Biochemist: How does an antibody grip a row of strands where hydrophobic side chains lie among charges of both signs? That is the problem at this site on SecB, the bacterial protein-export chaperone.

The target is: MPRDFKFTLLKCRIHSLTFRAKSKAPQGKIPINLTISHKYTYDYKSKTIAVLISASVNDKGVPFFLEVEYEGLFTLNKRVSKKDVEPIAQINCPAILFPFLREAVAEITRRGGFNPLMLPVINFVQSAKERKAKTTPQSDDS

The starting Fv is: VH: EVQLQESGAELMKPGASVKISCKATGYSSRFIEFEWIKQRPGHSLEWIGEIFARADNGYYNEKVKGKVTFTADASSNTAYMQLSSLTSEDSAVYYCARRRMATLYWGQGTTLTVSS VL: DIELTQSPATLSVTPGDSVSLSCRASQSVGNLLHWYQQKSHESPRLLIKYADVLESGIPSRFSGSGSGTDFTLSINSVETEDFGVYFCQQSQQKPFTFGGGTKLDIK

This is the structural model for those sequences.
Amino acid sequence: MPRDFKFTLLKCRIHSLTFRAKSKAPQGKIPINLTISHKYTYDYKSKTIAVLISASVNDKGVPFFLEVEYEGLFTLNKRVSKKDVEPIAQINCPAILFPFLREAVAEITRRGGFNPLMLPVINFVQSAKERKAKTTPQSDDS
Amino acid sequence: EVQLQESGAELMKPGASVKISCKATGYSSRFIEFEWIKQRPGHSLEWIGEIFARADNGYYNEKVKGKVTFTADASSNTAYMQLSSLTSEDSAVYYCARRRMATLYWGQGTTLTVSS
Amino acid sequence: DIELTQSPATLSVTPGDSVSLSCRASQSVGNLLHWYQQKSHESPRLLIKYADVLESGIPSRFSGSGSGTDFTLSINSVETEDFGVYFCQQSQQKPFTFGGGTKLDIK
Repeated sequence: MPRDFKFTLLKCRIHSLTFRAKSKAPQGKIPINLTISHKYTYDYKSKTIAVLISASVNDKGVPFFLEVEYEGLFTLNKRVSKKDVEPIAQINCPAILFPFLREAVAEITRRGGFNPLMLPVINFVQSAKERKAKTTPQSDDS
Repeated sequence: EVQLQESGAELMKPGASVKISCKATGYSSRFIEFEWIKQRPGHSLEWIGEIFARADNGYYNEKVKGKVTFTADASSNTAYMQLSSLTSEDSAVYYCARRRMATLYWGQGTTLTVSS
Repeated sequence: DIELTQSPATLSVTPGDSVSLSCRASQSVGNLLHWYQQKSHESPRLLIKYADVLESGIPSRFSGSGSGTDFTLSINSVETEDFGVYFCQQSQQKPFTFGGGTKLDIK
């Protein structure tokens, strides 16, 4: 990875959040389907990477519906090509933001009166390798 | 309250090209993805593809390969879809939509009529 | 591509009736199945997301159910404003696909 530049998390925030208790009480044990994705934008002139990392939870066994989008804004110490930014934006930035998303999900479910939902560990290095092997577009958020 | 404004109806001759625009106004997110959907009478809705203008990438349905080109102007939050080599089969309403998470929020549609 | 088959193609009802519309996927889409309503000369409007989550602002007479390959949109006590075409859409994989629609008509 290029090491002749530095990047810094400038700020982060919840971009959007929806939480609703379901109208029907769940019954019995049911698997939880959890969807996690991310995408980024890069502005060469302003040296800014913006990353959006998202989680959604909706399954019959889960007593709530939850969608969370968490945004992080990162700055570079100099102008860098998009080619050299790509690994930072797809690996380092999402990995830095993920603990904030994990905390937001855990807190919102707890404040909703449920056991906190803890997001799983994610290997963003492995996810980026799989994305490149598929020769697909940069973002896999669908 | 993001609103999508598409360009007006188009009447075109076979063989021509047309460019349909979709401008996002109101509350803007740097993460807006523009989706394009075709609706012909008597046919299913067809997802054409998407463009994420600020990441300079797009995804095309294989069925529209060579027919459609997406471009965008990030400074004006406007996406464009160009259709080339028009035929009567391209006559349809073309919707742009924005995607939030997994779901679509639609513009008003642009009616394209190719010859008579 | 994932094919979505909606049935019936047309459903004629009297206001006050309760109805169910079916959507079947050619392979599992999990809960990534969404329902839209399109009234005459209008663009589609989101009703139900993730199979069973009612969109904000949509009347509670609408509900969704199902997972995997079989999905149902239900309308309890149809009102005159509910007539139009209903589409299901999957977001499990690209290309995103739509069902052929069910037209809800006045009997």

Structural biologist: It begins with VH against target K39, L52 and E71, and VL against target N58, F65 and E67. Numbering is sequential along each chain, not by an antibody scheme. All structures and binding outcomes here are computed, not measured.

Biochemist: What happens with F to R at position 31 of VH and Y to R at position 50 of VL?

Structural biologist: Predicted binding is greatly reduced. VH F31 lies against target K39, T41, A50, V51, L52 and E71, while VL Y50 touches target N58 and F65 and hydrogen-bonds to E67. The mutant cannot be placed reliably. Flexible, charged arginines probably replace these rings poorly, though their effects can't be separated.

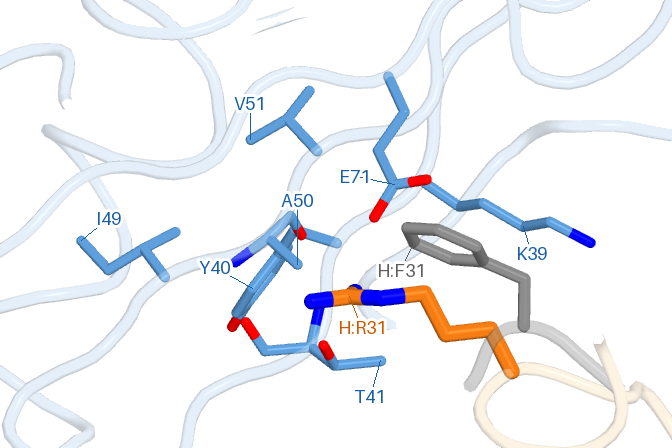
F to R at VH position 31, overlaid on the earlier pose, with the old side chain gray, the new orange, and target residues including K39, A50 and E71 blue. Throughout, dashed lines are the polar contacts of just the one model drawn; the discussion ignores those that don't recur across predictions.

Biochemist: And E to D at position 33 of VH, with K to Q at position 94 of VL?

Structural biologist: That comes out behind in the prediction. VH D33 keeps the salt bridge to target K39 but loses the glutamate's packing against it, and the antibody shifts. Neither residue at VL 94 makes a lasting contact, so aspartate's shorter reach is a plausible cause.

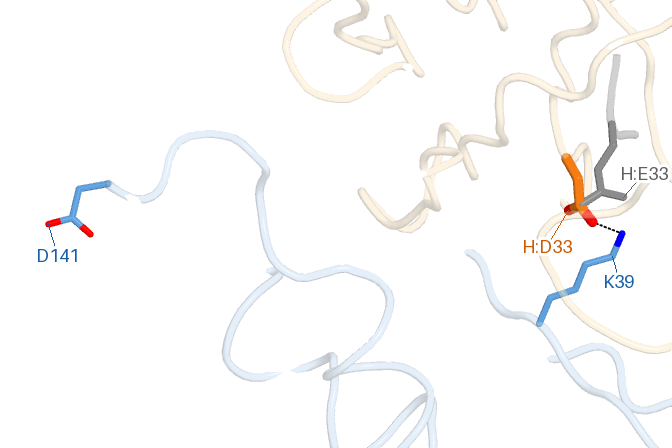
E to D at VH position 33, with target K39 and D141.

Biochemist: What about three VH edits: F to L at position 31, R to Q at position 54 and A to N at position 55?

Structural biologist: The predicted effect is strongly negative. Besides removing the ring, this alters VH R54, which rests on target T41, and VH A55, whose backbone hydrogen-bonds to target K82. No dependable arrangement emerges, and any of the three could contribute.

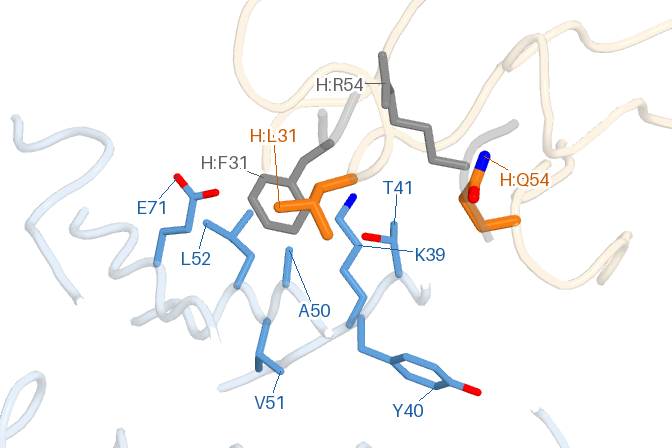
F to L at VH position 31 and R to Q at 54, near target T41 and L52.

Biochemist: Suppose F to L at position 31 comes with R to H at position 99, both in VH, plus K to Q at position 94 of VL?

Structural biologist: Predicted binding is sharply reduced, and the new contacts are uncertain. Of the original residues, only VH F31 steadily touches the target. That makes the lost ring a suspect, although the other edits might disturb their loops.

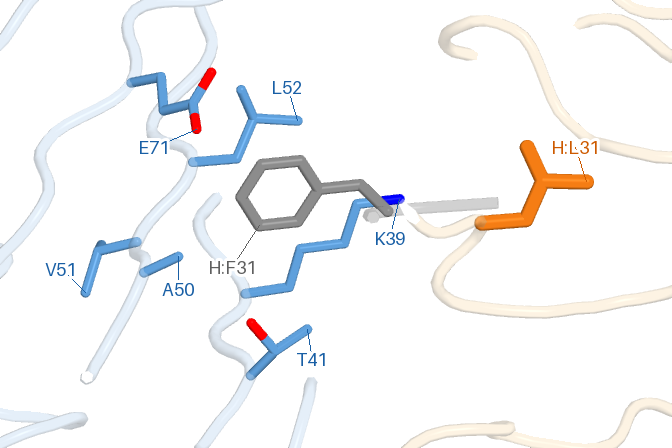
F to L at VH position 31, overlaid on the earlier pose beside target A50, V51 and L52.

Biochemist: In VL alone, what of K to M at position 49, Y to L at position 50 and V to T at position 53?

Structural biologist: The mutant falls far behind in the prediction. All three original residues touch target F65, while target E67 takes a salt bridge from VL K49 and a hydrogen bond from VL Y50. The new placement is unresolved, but methionine and leucine side chains can supply neither bond, which may explain the loss.

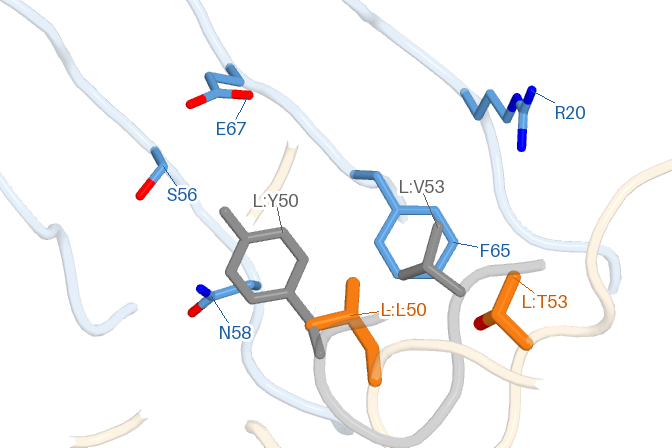
Y to L at VL position 50 and V to T at 53, near target F65 and E67.

Biochemist: How about F to S at both positions 31 and 52 of VH?

Structural biologist: Predicted binding is much reduced, with no trustworthy model of the complex. VH F52 has no stable contact in the starting design, whereas VH F31 covers the patch around target A50 and L52. Serine is probably too small and polar to do that.

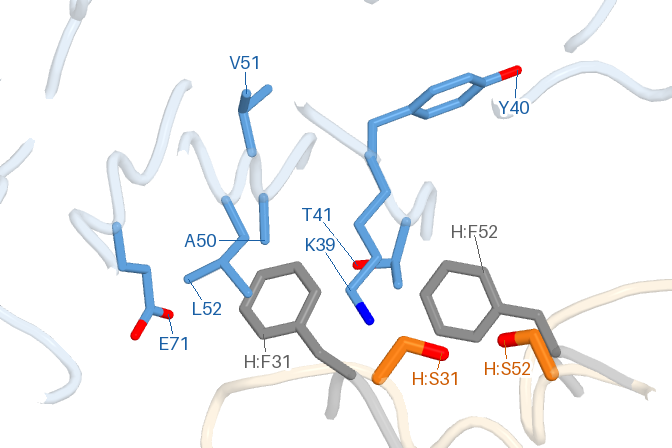
F to S at VH positions 31 and 52, overlaid on the earlier pose near target K39, Y40 and L52.

Biochemist: Take Y to L at position 27, R to M at position 30 and R to Y at position 99, all in VH.

Structural biologist: The predicted effect is large and negative. VH Y27 only grazes target R13 and H15, and VH R99 has no regular partner, but VH R30 touches target A50 and forms a salt bridge with E71. Losing that charge may matter, though the mutant's contacts are too uncertain to tell.

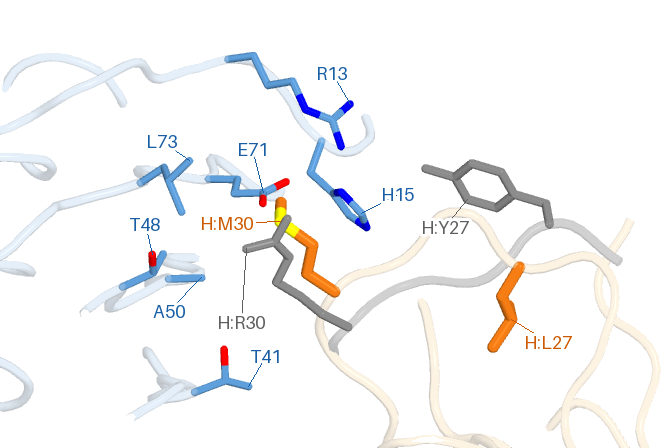
R to M at VH position 30 and Y to L at 27, overlaid on the earlier pose near target H15 and E71.

Biochemist: And R to D at position 99 and M to H at position 101 of VH, with K to S at position 94 of VL?

Structural biologist: It comes out far behind in the prediction and has no clear placement. Only VH M101 starts with steady contacts, against target S54, E67 and E69. A rigid histidine may fit there less well than methionine, and the charge reversal at VH 99 could alter the loop.

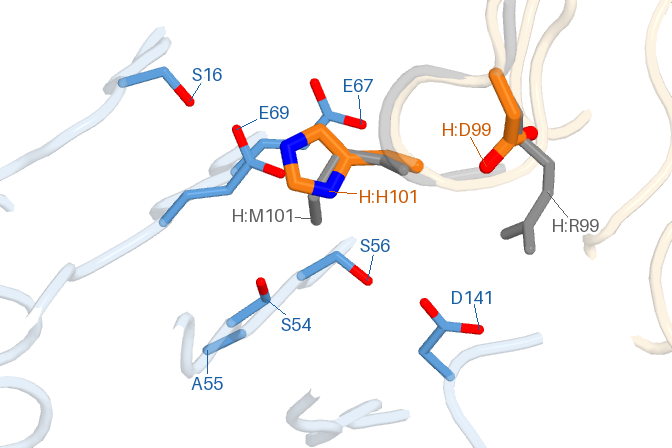
M to H at VH position 101 and R to D at 99, overlaid on the earlier pose near target S54, E67 and E69.

Biochemist: What does F to L at position 31 do alongside D to V at position 56, both in VH?

Structural biologist: Predicted binding is reduced. VH L31 still covers much of the patch and reaches target Y40, but loses the packing and backbone hydrogen bond with K39. VH 56 gives up a glancing contact with target K82. The salt bridge from VH R30 to target E71 and the bond from VH A55 to target K82 also go, suggesting that the ring helps seat its neighbours.

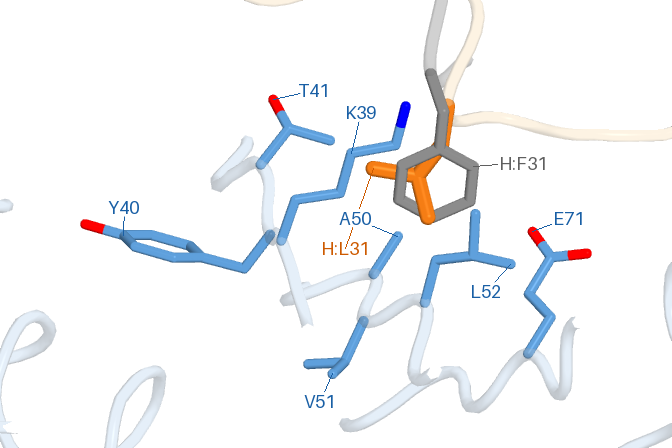
F to L at VH position 31, with target K39, Y40 and E71.

Biochemist: What about N to S at position 57 of VH and F to Y at position 96 of VL?

Structural biologist: Predicted binding is essentially unchanged. VH 57 goes from brushing target P137 and Q138 to brushing S139, and VL 96 stays unengaged. The antibody shifts and VH A55 loses its bond to target K82, so that bond may be dispensable. The starting Fv remains the best design so far.

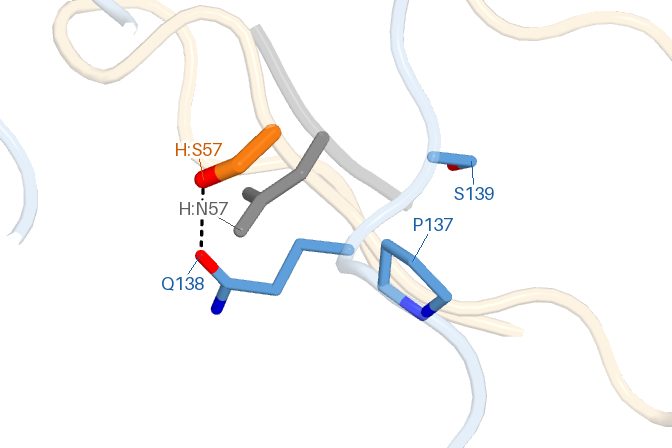
N to S at VH position 57, with target P137, Q138 and S139.

Biochemist: And N to L at position 31 with Y to R at position 50, both in VL?

Structural biologist: The predicted effect is strongly negative, and the mutant's position is unclear. VL N31 hydrogen-bonds to the backbone of target N58, which a leucine side chain cannot do. Arginine might seem suited to target E67, but its charge may not repay the lost tyrosine packing against F65.

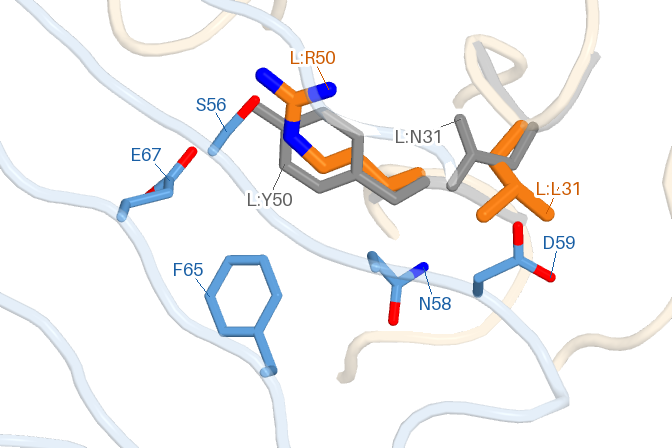
Y to R at VL position 50 and N to L at 31, overlaid on the earlier pose near target N58, F65 and E67.

Biochemist: How do Y to G at position 27 and R to L at position 99 of VH fare?

Structural biologist: They land far behind in the prediction, without a reliable complex. Neither original residue engages the target firmly, so the contacts don't explain this. A change in loop shape is possible.

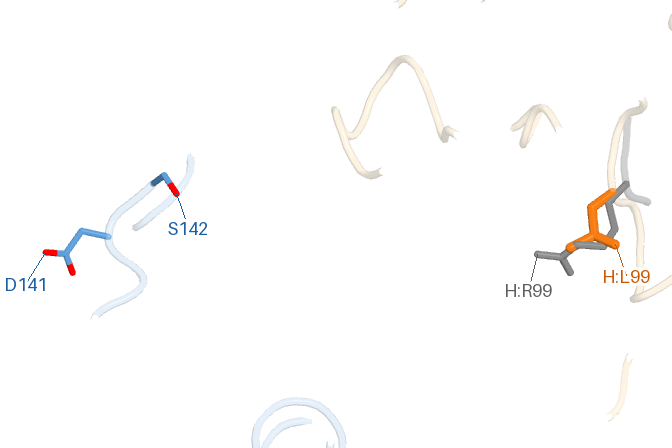
R to L at VH position 99, with target D141 and S142.

Biochemist: Consider G to T at position 58, R to H at position 100 and A to Q at position 102, all in VH.

Structural biologist: Predicted binding is improved, making this the best design so far. VH R100 hydrogen-bonds to target S16 and forms a salt bridge with E67, whereas histidine merely skims those two and E69. VH Q102 newly brushes target T35, VH 58 stays out of steady contact, and VH F52 gains packing against target Y40. The salt bridge seems expendable, but the contacts don't clearly explain the gain.

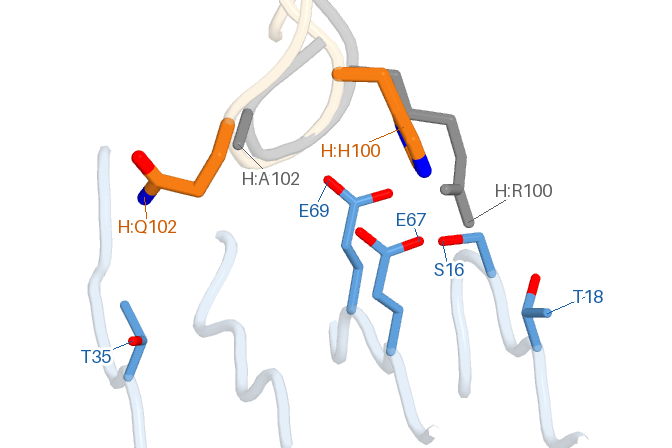
R to H at VH position 100 and A to Q at 102, near target S16, T35 and E67.

Biochemist: Carrying those forward, what of N to T at position 31 and Q to K at position 93 of VL?

Structural biologist: This comes out ahead in the prediction, and both edits are kept. VL T31 preserves the hydrogen bond to the backbone of target N58, as a hydroxyl can. VL 93 has no consistent partner before or after, and VH M101 loses a contact with target S56. The source of the benefit is unclear.

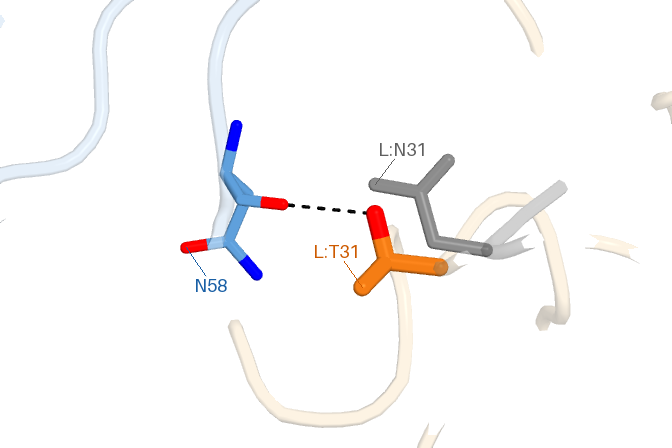
N to T at VL position 31, with target N58.

Biochemist: On that background, what about A to V at position 55 and M to R at position 101 of VH?

Structural biologist: Predicted binding is greatly reduced, leaving the new contacts undefined. VH M101 lies against target S54, E67 and E69, so a positive charge looks tempting, yet fit may matter more there. Branched valine could also disturb the backbone through which VH A55 bonds to target K82.

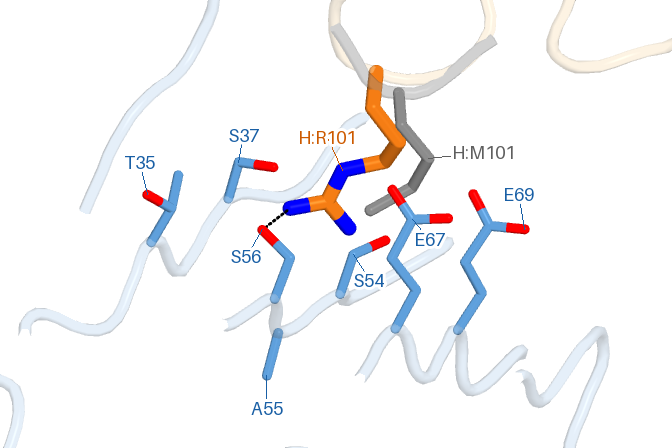
M to R at VH position 101, with target S54, E67 and E69.

Biochemist: And F to L at position 52 with N to S at position 57, both in VH?

Structural biologist: The predicted effect is positive, and both join the best design so far. By now VH F52 touches target K39, Y40 and T41; leucine keeps only K39, and VH R30 also loses contact with target T41. Neither residue at VH 57 holds a contact. The smaller leucine may let the loop settle more comfortably, but its effect isn't isolated.

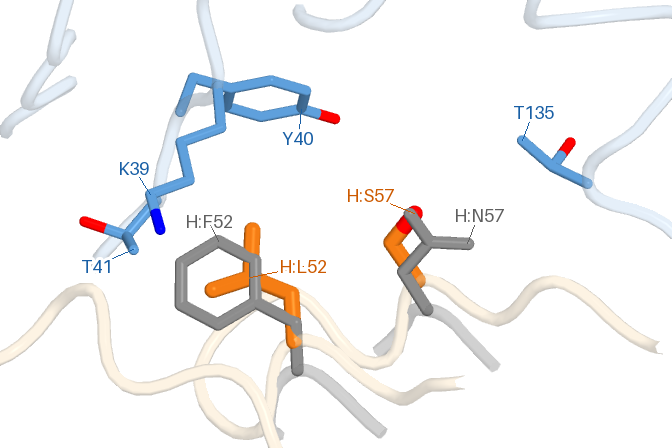
F to L at VH position 52 and N to S at 57, near target K39, Y40 and T41.

Biochemist: What happens with Y to E at position 50 and L to M at position 54 of VL?

Structural biologist: The mutant comes out behind in the prediction. VL E50 keeps its contacts with target N58 and hydrogen-bonds to S56, but loses F65 and puts a negative charge beside E67, where tyrosine makes a hydrogen bond. VL 54 retains its backbone bond to target R20, so lost ring packing and repulsion are the likelier causes.

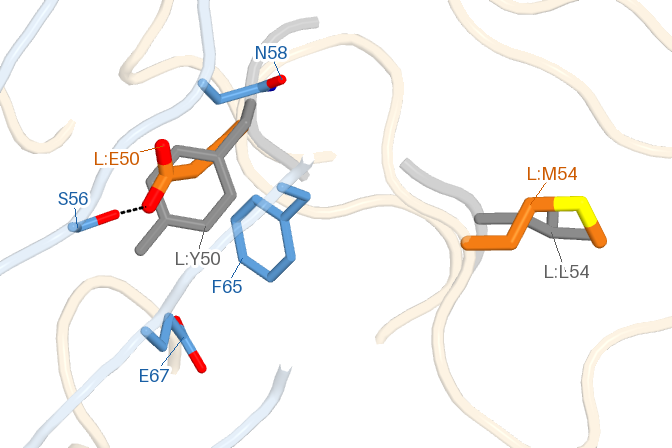
Y to E at VL position 50 and L to M at 54, near target S56, F65 and E67.

Biochemist: Which design is best overall?

Structural biologist: The one carrying VH L52, S57, T58, H100 and Q102 with VL T31 and K93. Its predicted binding is greatly improved over the start, and its interface is modelled confidently.

Its sequence is: VH: EVQLQESGAELMKPGASVKISCKATGYSSRFIEFEWIKQRPGHSLEWIGEILARADSTYYNEKVKGKVTFTADASSNTAYMQLSSLTSEDSAVYYCARRHMQTLYWGQGTTLTVSS VL: DIELTQSPATLSVTPGDSVSLSCRASQSVGTLLHWYQQKSHESPRLLIKYADVLESGIPSRFSGSGSGTDFTLSINSVETEDFGVYFCQQSQKKPFTFGGGTKLDIK

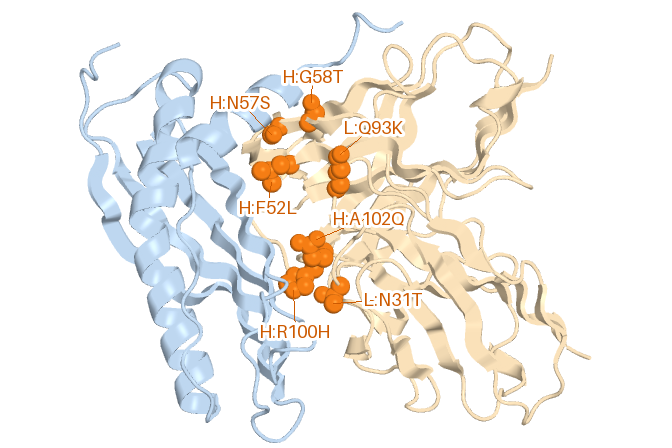
The whole final complex, with the target pale blue, the binder pale orange and side chains that differ from the start as orange spheres.

Biochemist: So what does this target want from a binder?

Structural biologist: The predictions favor two aromatic anchors: VH F31 on the patch around target A50 and L52, and VL Y50 against target F65 and E67. Around them they favor long, complementary charges, pairing VH R30 with target E71, VH E33 with target K39, and VL K49 with target E67. They also favor flexible, neutral methionine at VH 101 and a small hydrogen-bonding side chain at VL 31, while accommodating leucine at VH 52 and histidine at VH 100.

They argue against trading either anchor for an aliphatic or charged residue, adding arginine simply because a target glutamate is near, or assuming that VH Y27 and R99 are free to change. Since the edits come in groups, each single-position preference remains an inference.